The target was RNA polymerase subunit sigma-24, a bacterial sigma factor that helps the polymerase recognize promoters. Its binding site was a largely helical surface with both hydrophobic and acidic patches, and the binder was an 81-residue helical miniprotein. Every structure and outcome described here was predicted by computation, and none was measured.

Target sequence: MRKSERHQVGAAKSLAASDGAELVRRCRAGDGAAWEEIVQTYSRRIYNLAYRFTSRADSAEDLTQEVFIRVYRSLEQYDPKQGDLQNWLMRLARNLIIDDYRRRQRTPHDTHADDLEDHTYHLRSATNSVQKEMERRELGQQVQAAIDKLSPDLRTCVILRDIEELSYQEIVDLLKIPEGTVKSRINRGRIELAKILKRMRVAAMA

Starting binder sequence: MIISIIFGFIPLAKAGREDAEPYFRYVERRVRRELRSPRARRRFIRFLDRIIDRLPDLSPEVREELERLREEVAEESEEEA

A model of the two together, with the target as the first chain:
């Protein structure tokens, strides 16, 4: 019987641990496995969000680290009565990533789309699965390259609405802009993104 | 991400728990196994520097252990250069 291995692994399934109140209690009690679980559970989503803004693997990794440093420093401020842990944590992540993105807007943009899907790659592939994964990877690269061509204001709203699935009000609260502005930027961003993607597909067929 | 094990170590060491030292040895082994390129090691060193600079109230003992890990990773990069 390997009871200690169940407690040692720290890779407990996130379904039960999505009860953030229990996970936070363990973290506050100095339980290192609970801290590992937080980082492991949220790293991929935070990295992907950072990558949508930066288009650089190293920048996305750095931002992910900054997010978890901030989470570690701020966890005592989390109140389970006011919302679940995931929402609180992702709000911190979005704030930090968007603040970094705005600061970087003052330097020349030297971005190449990375294979975002490579770090989400699954273990086994059949021949058809390999072909589908390659096609999905190419589509993901095209989407990221198209996102890179959006102006910062349109990019931010499209990412928050269409990838992060935030409500209009949540975007208003995050960006501190009027709801009409949010709706306008989302609409214009979607139209521009579609035009860019269409041009990219036409160029690839030529 | 490998950084999760650092966030696992710090609370154990801060509380003075008896399992902190075995856990640190586990951290060392995993870092040596997973950081296989000079670039990965340099990035991990930058992460450790951020932890040391930005986390409040690291005890001298915890700081020393993190500094030791940092030096160990830096020495591995020099050996492969």
């Amino acid at each position: 019987m390997r009871k200690s291995e169940r407690h040692q692994v720290g890779a407990a399934k996130s379904l039960a641990a999505s009860d953030g109140a229990e996970l936070v209690r363990r973290c506050r009690a100095g339980d290192g496995a609970a801290w590992e679980e937080i980082v492991q559970t949220y790293s991929r989503r935070i990295y992907n969000l950072a990558y949508r803004f930066t288009s650089r693997a190293d920048s996305a990794e750095d931002l992910t680290q900054e997010v978890f440093i901030r989470v570690y420093r701020s966890l005592e401020q989390y109140d389970p009565k006011q919302g679940d842990l995931q929402n609180w944590l992702m709000r911190l992540a979005r704030n930090l990533i968007i603040d970094d993105y705005r600061r970087r807007q003052r330097t020349p943009h030297d971005t190449h789309a990375d294979d975002l899907e490579d770090h989400t790659y699954h273990l086994r592939s059949a021949t058809n699965s390999v072909q589908k994964e390659m096609e999905r990877r190419e589509l993901g690269q095209q989407v990221q390259a198209a996102i890179d061509k959006l102006s910062p204001d349109l990019r931010t709203c499209v990412i928050l609405r269409d990838i992060e699935e935030l409500s209009y009000q949540e975007i208003v609260d995050l960006l501190k802009i009027p709801e009409g502005t949010v709706k306008s930027r989302i609409n214009r961003g979607r139209i521009e993104l579609a035009k860019i993607l269409k041009r990219m597909r036409v160029a690839a067929m030529a | 991400m490998i950084i999760s094990i650092i966030f696992g170590f710090i609370p154990l060491a801060k509380a003075g728990r008896e399992d902190a030292e075995p856990y640190f040895r586990y951290v060392e082994r995993r870092v040596r196994r997973e950081l296989r390129s000079p670039r990965a090691r340099r990035r991990f060193i930058r992460f450790l520097d951020r932890i040391i600079d930005r986390l409040p109230d690291l005890s001298p003992e915890v700081r020393e252990e993190l500094e030791r890990l940092r030096e160990e990773v830096a020495e591995e990069s020099e050996e492969e250069a």

In the starting model, the binder's first helix lay against target Trp35, Val39, Phe68, Ile69 and Tyr72. Its third helix presented arginines to target Glu61, Asp62 and Glu66, while binder Tyr23, on the second helix, hydrogen-bonded to target Glu36. Each variant was compared with the parent sequence, meaning the best design up to that point.

The first variant, p.Met1Ile+p.Leu12Tyr+p.Leu55Asn, underperformed the parent sequence severely in silico. In the parent, binder Met1 had rested against target Ser43, Glu61 and Thr64, Leu12 had grazed target Gly30 and Gly32, and Leu55 had covered target Tyr72 and Arg73. The variant could not be placed reliably on the target. Polar asparagine may have been a poor substitute for leucine beside an aromatic ring, but no mutation could be singled out.

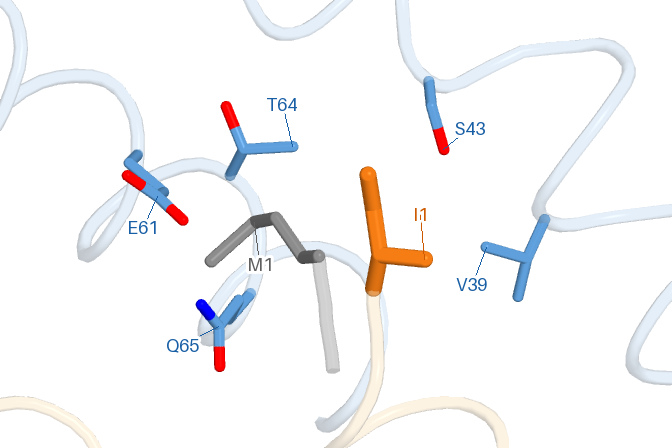
Binder p.Met1Ile near target Val39, Ser43, Glu61, Thr64 and Gln65, with the old side chain gray, the new one orange and target residues blue. Throughout, dashed lines are the polar contacts of just the one model drawn; the text goes by what most predictions agree on, which may be fewer bonds.

With p.Pro11Ala, the design performed on a par with its parent. Alanine touched target Gly30 and Trp35 just as proline had, while binder Phe7 traded target Val39 for Trp35. Alanine generally suits a helix better than proline, but that brought no evident benefit here.

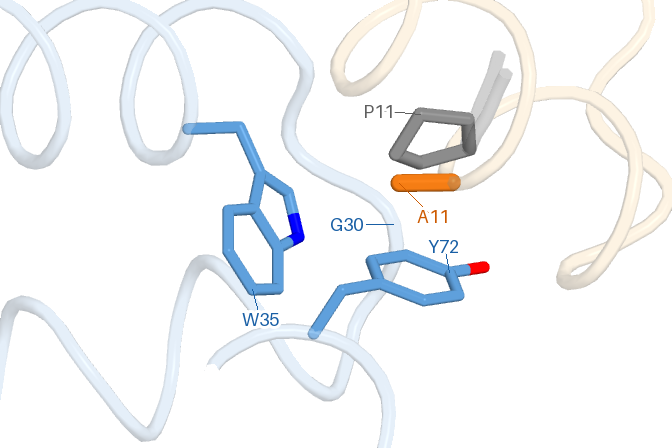
Binder p.Pro11Ala beside target Gly30, Trp35 and Tyr72.

The combination p.Ser4Gly+p.Pro11Ala+p.Arg54Gln outperformed the parent in silico and became the new parent sequence. Binder Ser4 had pressed against target Glu36 and Val39, whereas glycine only brushed them, and Ala11 kept target Gly30 but not Trp35. Gln54 replaced a salt bridge to target Glu66 with a hydrogen bond and also leaned on target Ile69. Binder Ile3 reached target Phe68, and Phe7 reached Trp35. Removing the serine side chain may have let the first helix settle differently, although that mutation was never tested alone.

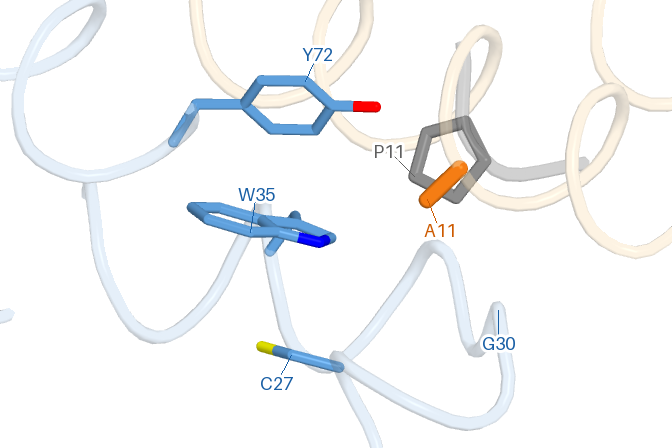
Binder p.Pro11Ala with target Cys27, Gly30, Trp35 and Tyr72.

Next came p.Phe7Arg+p.Tyr26Phe+p.Phe47Leu, which underperformed by a wide margin and yielded no dependable model of the complex. Binder Phe7 had nestled among target Trp35, Phe68, Ile69 and Tyr72, so burying a charge there was a likely cause. However, the variant also removed the Tyr26 hydroxyl that bonded to target Glu36 and the Phe47 ring that lay over target Gln65 and Ile69.

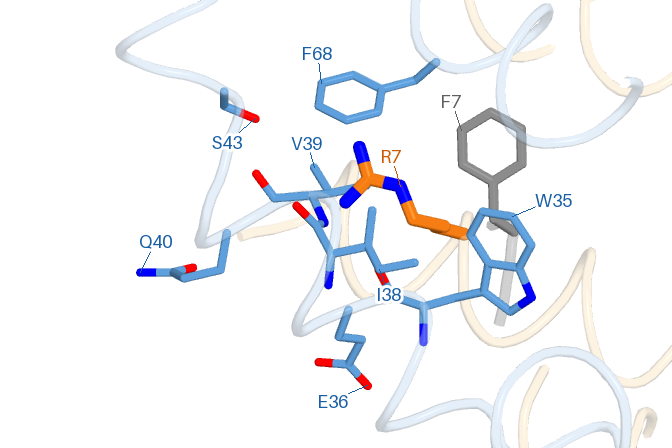
Binder p.Phe7Arg, overlaid on the parent's pose, with target residues including Trp35, Val39 and Phe68.

The single mutation p.Met1His made no appreciable difference. Methionine at the binder's N-terminus had contacted target Val39, Ser43 and Thr64, and histidine retained only Val39. Binder Tyr23 and Tyr26 also lost their hydrogen bonds to target Glu36, suggesting that these contacts could be spared.

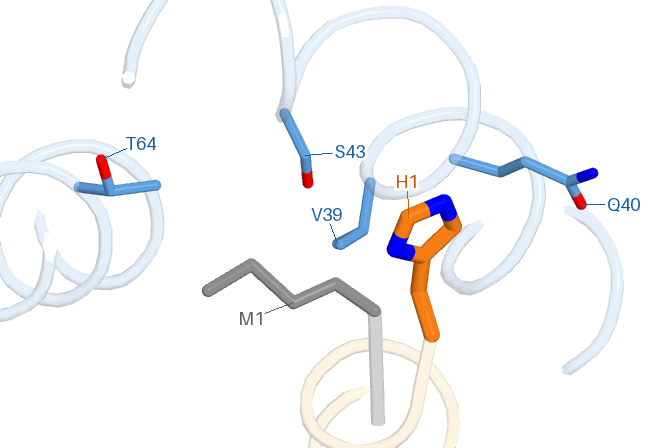
Binder p.Met1His beside target Val39, Gln40, Ser43 and Thr64.

The variant p.Phe7Ile+p.Arg43His+p.Arg46His matched the parent in silico. Binder Ile7 still met target Trp35, Phe68 and Tyr72, losing only Ile69. His43 gave up the salt bridge to target Glu61 but hydrogen-bonded to Asp62, while His46 lost arginine's bridge to Asp62. An aliphatic side chain apparently could serve in the aromatic pocket, and these ion pairs seemed dispensable.

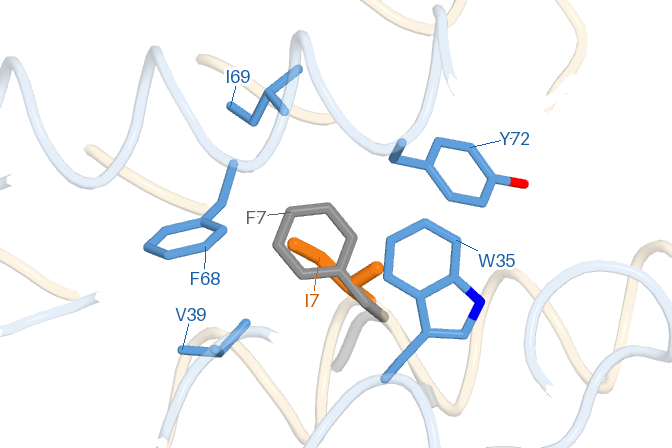
Binder p.Phe7Ile among target Trp35, Val39, Phe68, Ile69 and Tyr72.

Introducing p.Arg39Leu left performance essentially unchanged. Binder Arg39, on the third helix, had formed a salt bridge with target Glu61, and leucine found no lasting partner. Ion pairs at the edge of an interface often contribute little because water competes for both charges, which may have applied here.

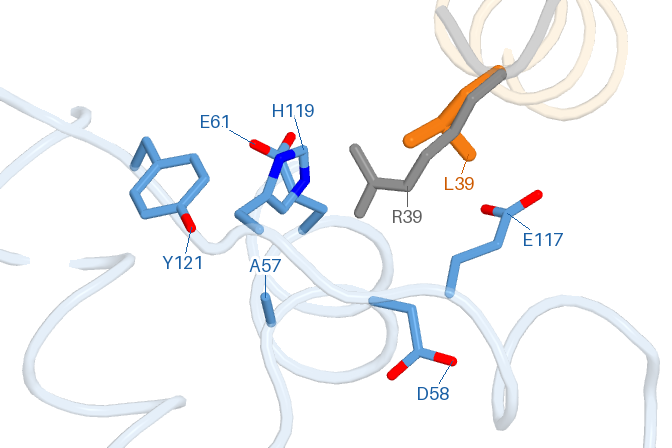
Binder p.Arg39Leu near target residues including Ala57, Asp58 and Glu61.

For p.Leu12Tyr+p.Arg39Ala+p.Gln54Arg, the result was level with the parent. Binder Tyr12 only skimmed target Gly30, where leucine had sat against Gly30 and Gly32, and Ala39 lost the bridge to target Glu61. Arg54 restored the bridge to target Glu66 but gave up Ile69. Since this reversal carried no evident net cost, glutamine probably did not account for the earlier gain by itself.

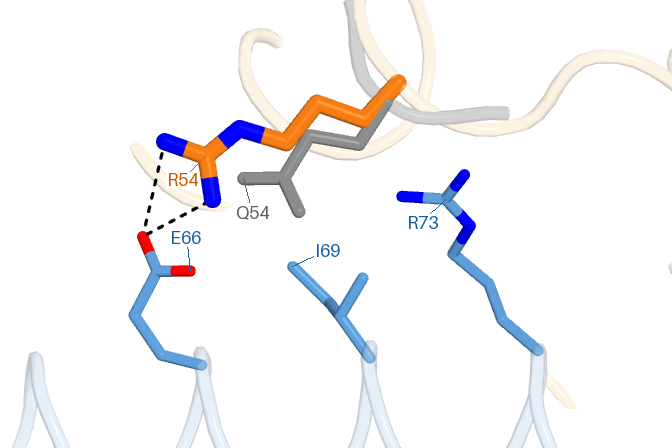
Binder p.Gln54Arg beside target Glu66, Ile69 and Arg73.

On its own, p.Leu12Ala outperformed the parent in silico and was carried forward with the mutations at positions 4, 11 and 54. Alanine made less contact than leucine, only grazing target Gly30. Elsewhere, binder Ala11 shifted from target Gly30 to Trp35, and binder Arg17 and Tyr23 gained hydrogen bonds to the backbones of target Ala29 and Gly32, respectively. A small side chain plausibly let the binder draw closer to this glycine-containing turn, an opportunity that bulky tyrosine would not have offered.

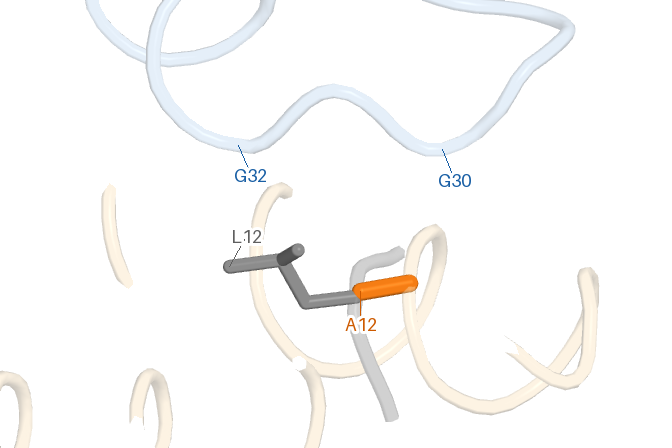
Binder p.Leu12Ala facing target Gly30 and Gly32.

The variant p.Tyr23Asn+p.Arg50Lys+p.Ile51Tyr underperformed the new parent sequence. Binder Asn23 lost tyrosine's hold on target Gly32 and Glu36. Arg50 had bridged target Asp62 and Glu66, hydrogen-bonded to Gln65 and lain against Ile69, whereas lysine merely approached Glu66. Tyr51 kept isoleucine's contact with target Ile69 and added a hydrogen bond to Glu66, yet the design still fell behind. Arginine's broad guanidinium group can engage several partners more readily than lysine's amine, though the changes at 23 and 51 could also have been responsible.

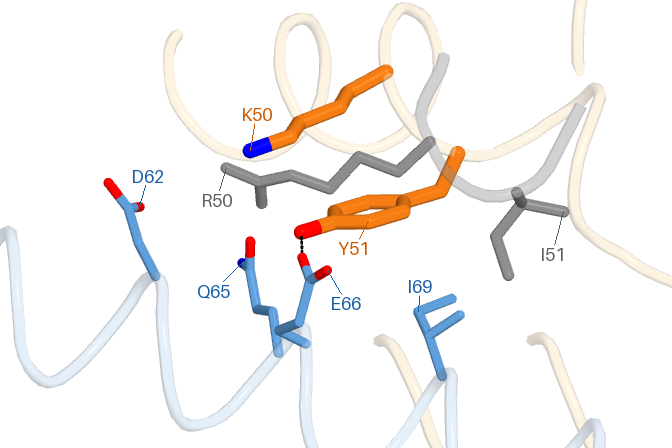
Binder p.Arg50Lys+p.Ile51Tyr with target Asp62, Gln65, Glu66 and Ile69.

Combining p.Phe7Leu+p.Arg43Leu+p.Gln54Glu neither helped nor hurt noticeably. Binder Leu7, like isoleucine before it, kept target Trp35, Phe68 and Tyr72. Leu43 lost the salt bridges to target Glu61 and Asp62 but stayed against Glu61, and Glu54 lost the hydrogen bond to target Glu66 while retaining Ile69. At these positions, nonpolar contact seemed to matter more than charge pairing.

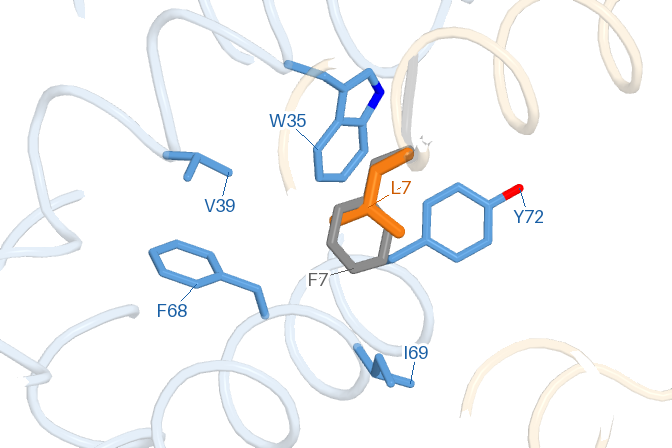
Binder p.Phe7Leu among target Trp35, Val39, Phe68, Ile69 and Tyr72.

With p.Met1Tyr+p.Gly4Val+p.Arg17Tyr, the design underperformed heavily in silico. Binder Tyr1 kept target Ser43 but lost Thr64, and Tyr17 abandoned arginine's contacts with target Ala29 and Gly30. Val4 pressed against target Glu36, Val39 and Gln40, where glycine had left room. Binder Ile3 lost target Phe68, and Tyr23 lost its bond to the target Gly32 backbone. Valine may have wedged the first helix away, although the loss of Arg17 offered another explanation.

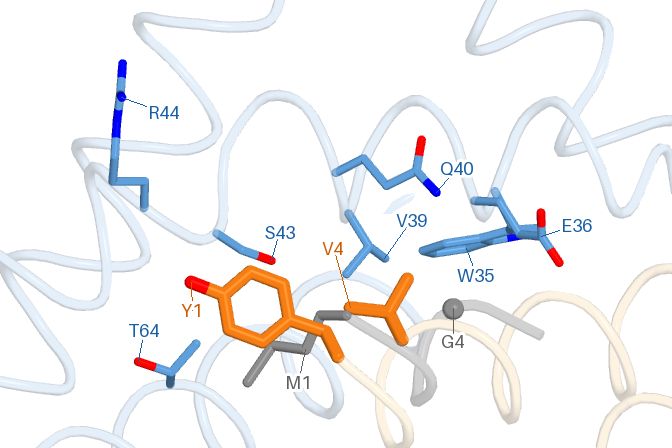
Binder p.Met1Tyr+p.Gly4Val near target residues including Glu36, Val39, Gln40, Ser43 and Thr64.

The variant p.Phe7Val+p.Tyr23Thr+p.Phe47Val underperformed its parent. Binder Val7 reached target Trp35 and Tyr72 but no longer Phe68 or Ile69. Val47 kept target Gln65 but lost Ile69, and Thr23 made no persistent contact with target Gly32 or Glu36. All the replacements were shorter, so the interface was probably underfilled, though their separate effects were unresolved.

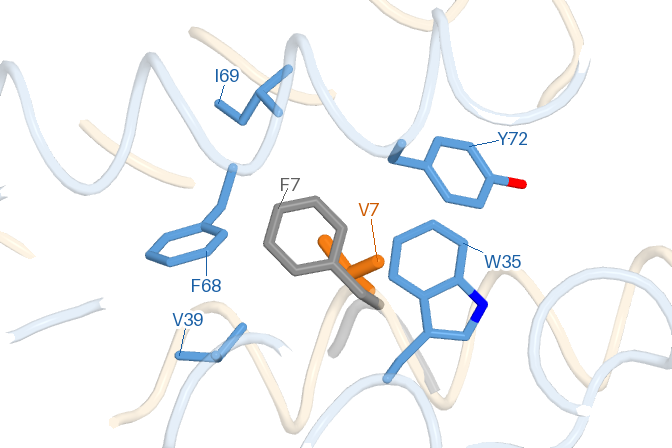
Binder p.Phe7Val among target Trp35, Val39, Phe68, Ile69 and Tyr72.

Performance held steady with p.Tyr23Arg. Binder Arg23 stayed against target Gly32, without the backbone hydrogen bond, and engaged target Glu36 through a salt bridge instead of a hydroxyl. Set beside asparagine and threonine, which had lost both partners, this suggested that reach mattered more than the ring.

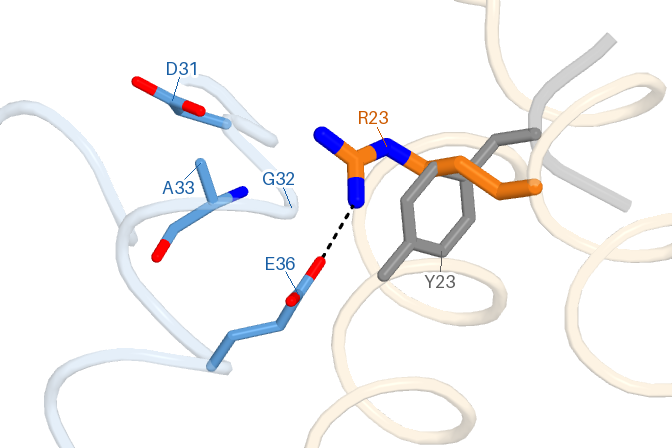
Binder p.Tyr23Arg beside target Asp31, Gly32, Ala33 and Glu36.

The mutation p.Arg39Asn also tied with the parent in silico. Binder Asn39 gave up the salt bridge to target Glu61 and only brushed target Asp118. As with leucine and alanine, losing the charge had no apparent cost.

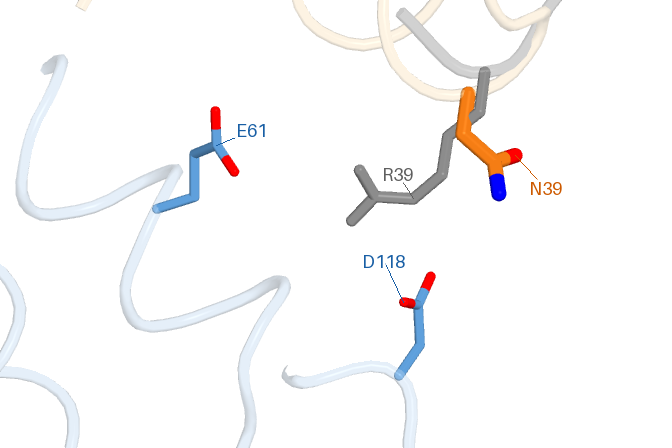
Binder p.Arg39Asn near target Glu61 and Asp118.

The best design overall was therefore p.Ser4Gly+p.Pro11Ala+p.Leu12Ala+p.Arg54Gln. It far outperformed the starting binder in silico, and its interface was predicted with confidence.

Final binder sequence: MIIGIIFGFIAAAKAGREDAEPYFRYVERRVRRELRSPRARRRFIRFLDRIIDQLPDLSPEVREELERLREEVAEESEEEA

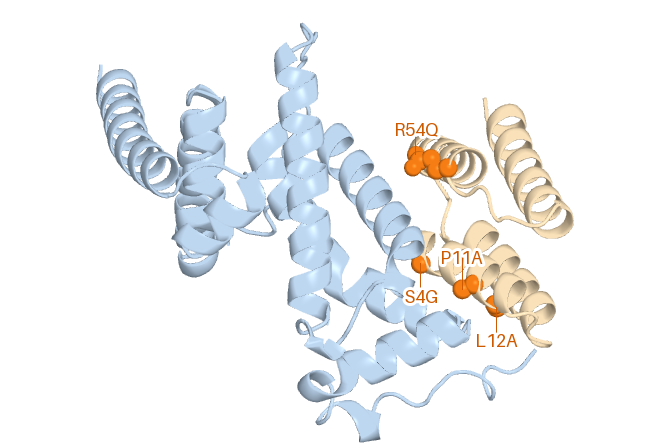
The final complex, with the target pale blue, the binder pale orange and the side chains that differ from the start as orange spheres.

Taken together, the predictions favored a binder that filled the target's hydrophobic patch while leaving its first helix room to approach. Binder position 7 suited phenylalanine, leucine or isoleucine against target Trp35, Phe68 and Tyr72, with Ile3, Phe47, Ile51 and Leu55 covering the surrounding surface. Small residues were favored at position 12, opposite the target's Gly30 turn, and less certainly at position 4, opposite target Glu36 and Val39.

Among polar contacts, the predictions favored a long hydrogen-bond donor at binder position 23 for target Glu36. They were also consistent with keeping Arg17 against the target Ala29 backbone and Arg50 between target Asp62 and Glu66, whereas the charges at binder positions 39, 43, 46 and 54 appeared optional. The changes to avoid, all inferred from variants with several mutations, were a charged or undersized residue at 7, bulk at 4, short side chains at 23 or 47, lysine at 50 and a polar residue at 55.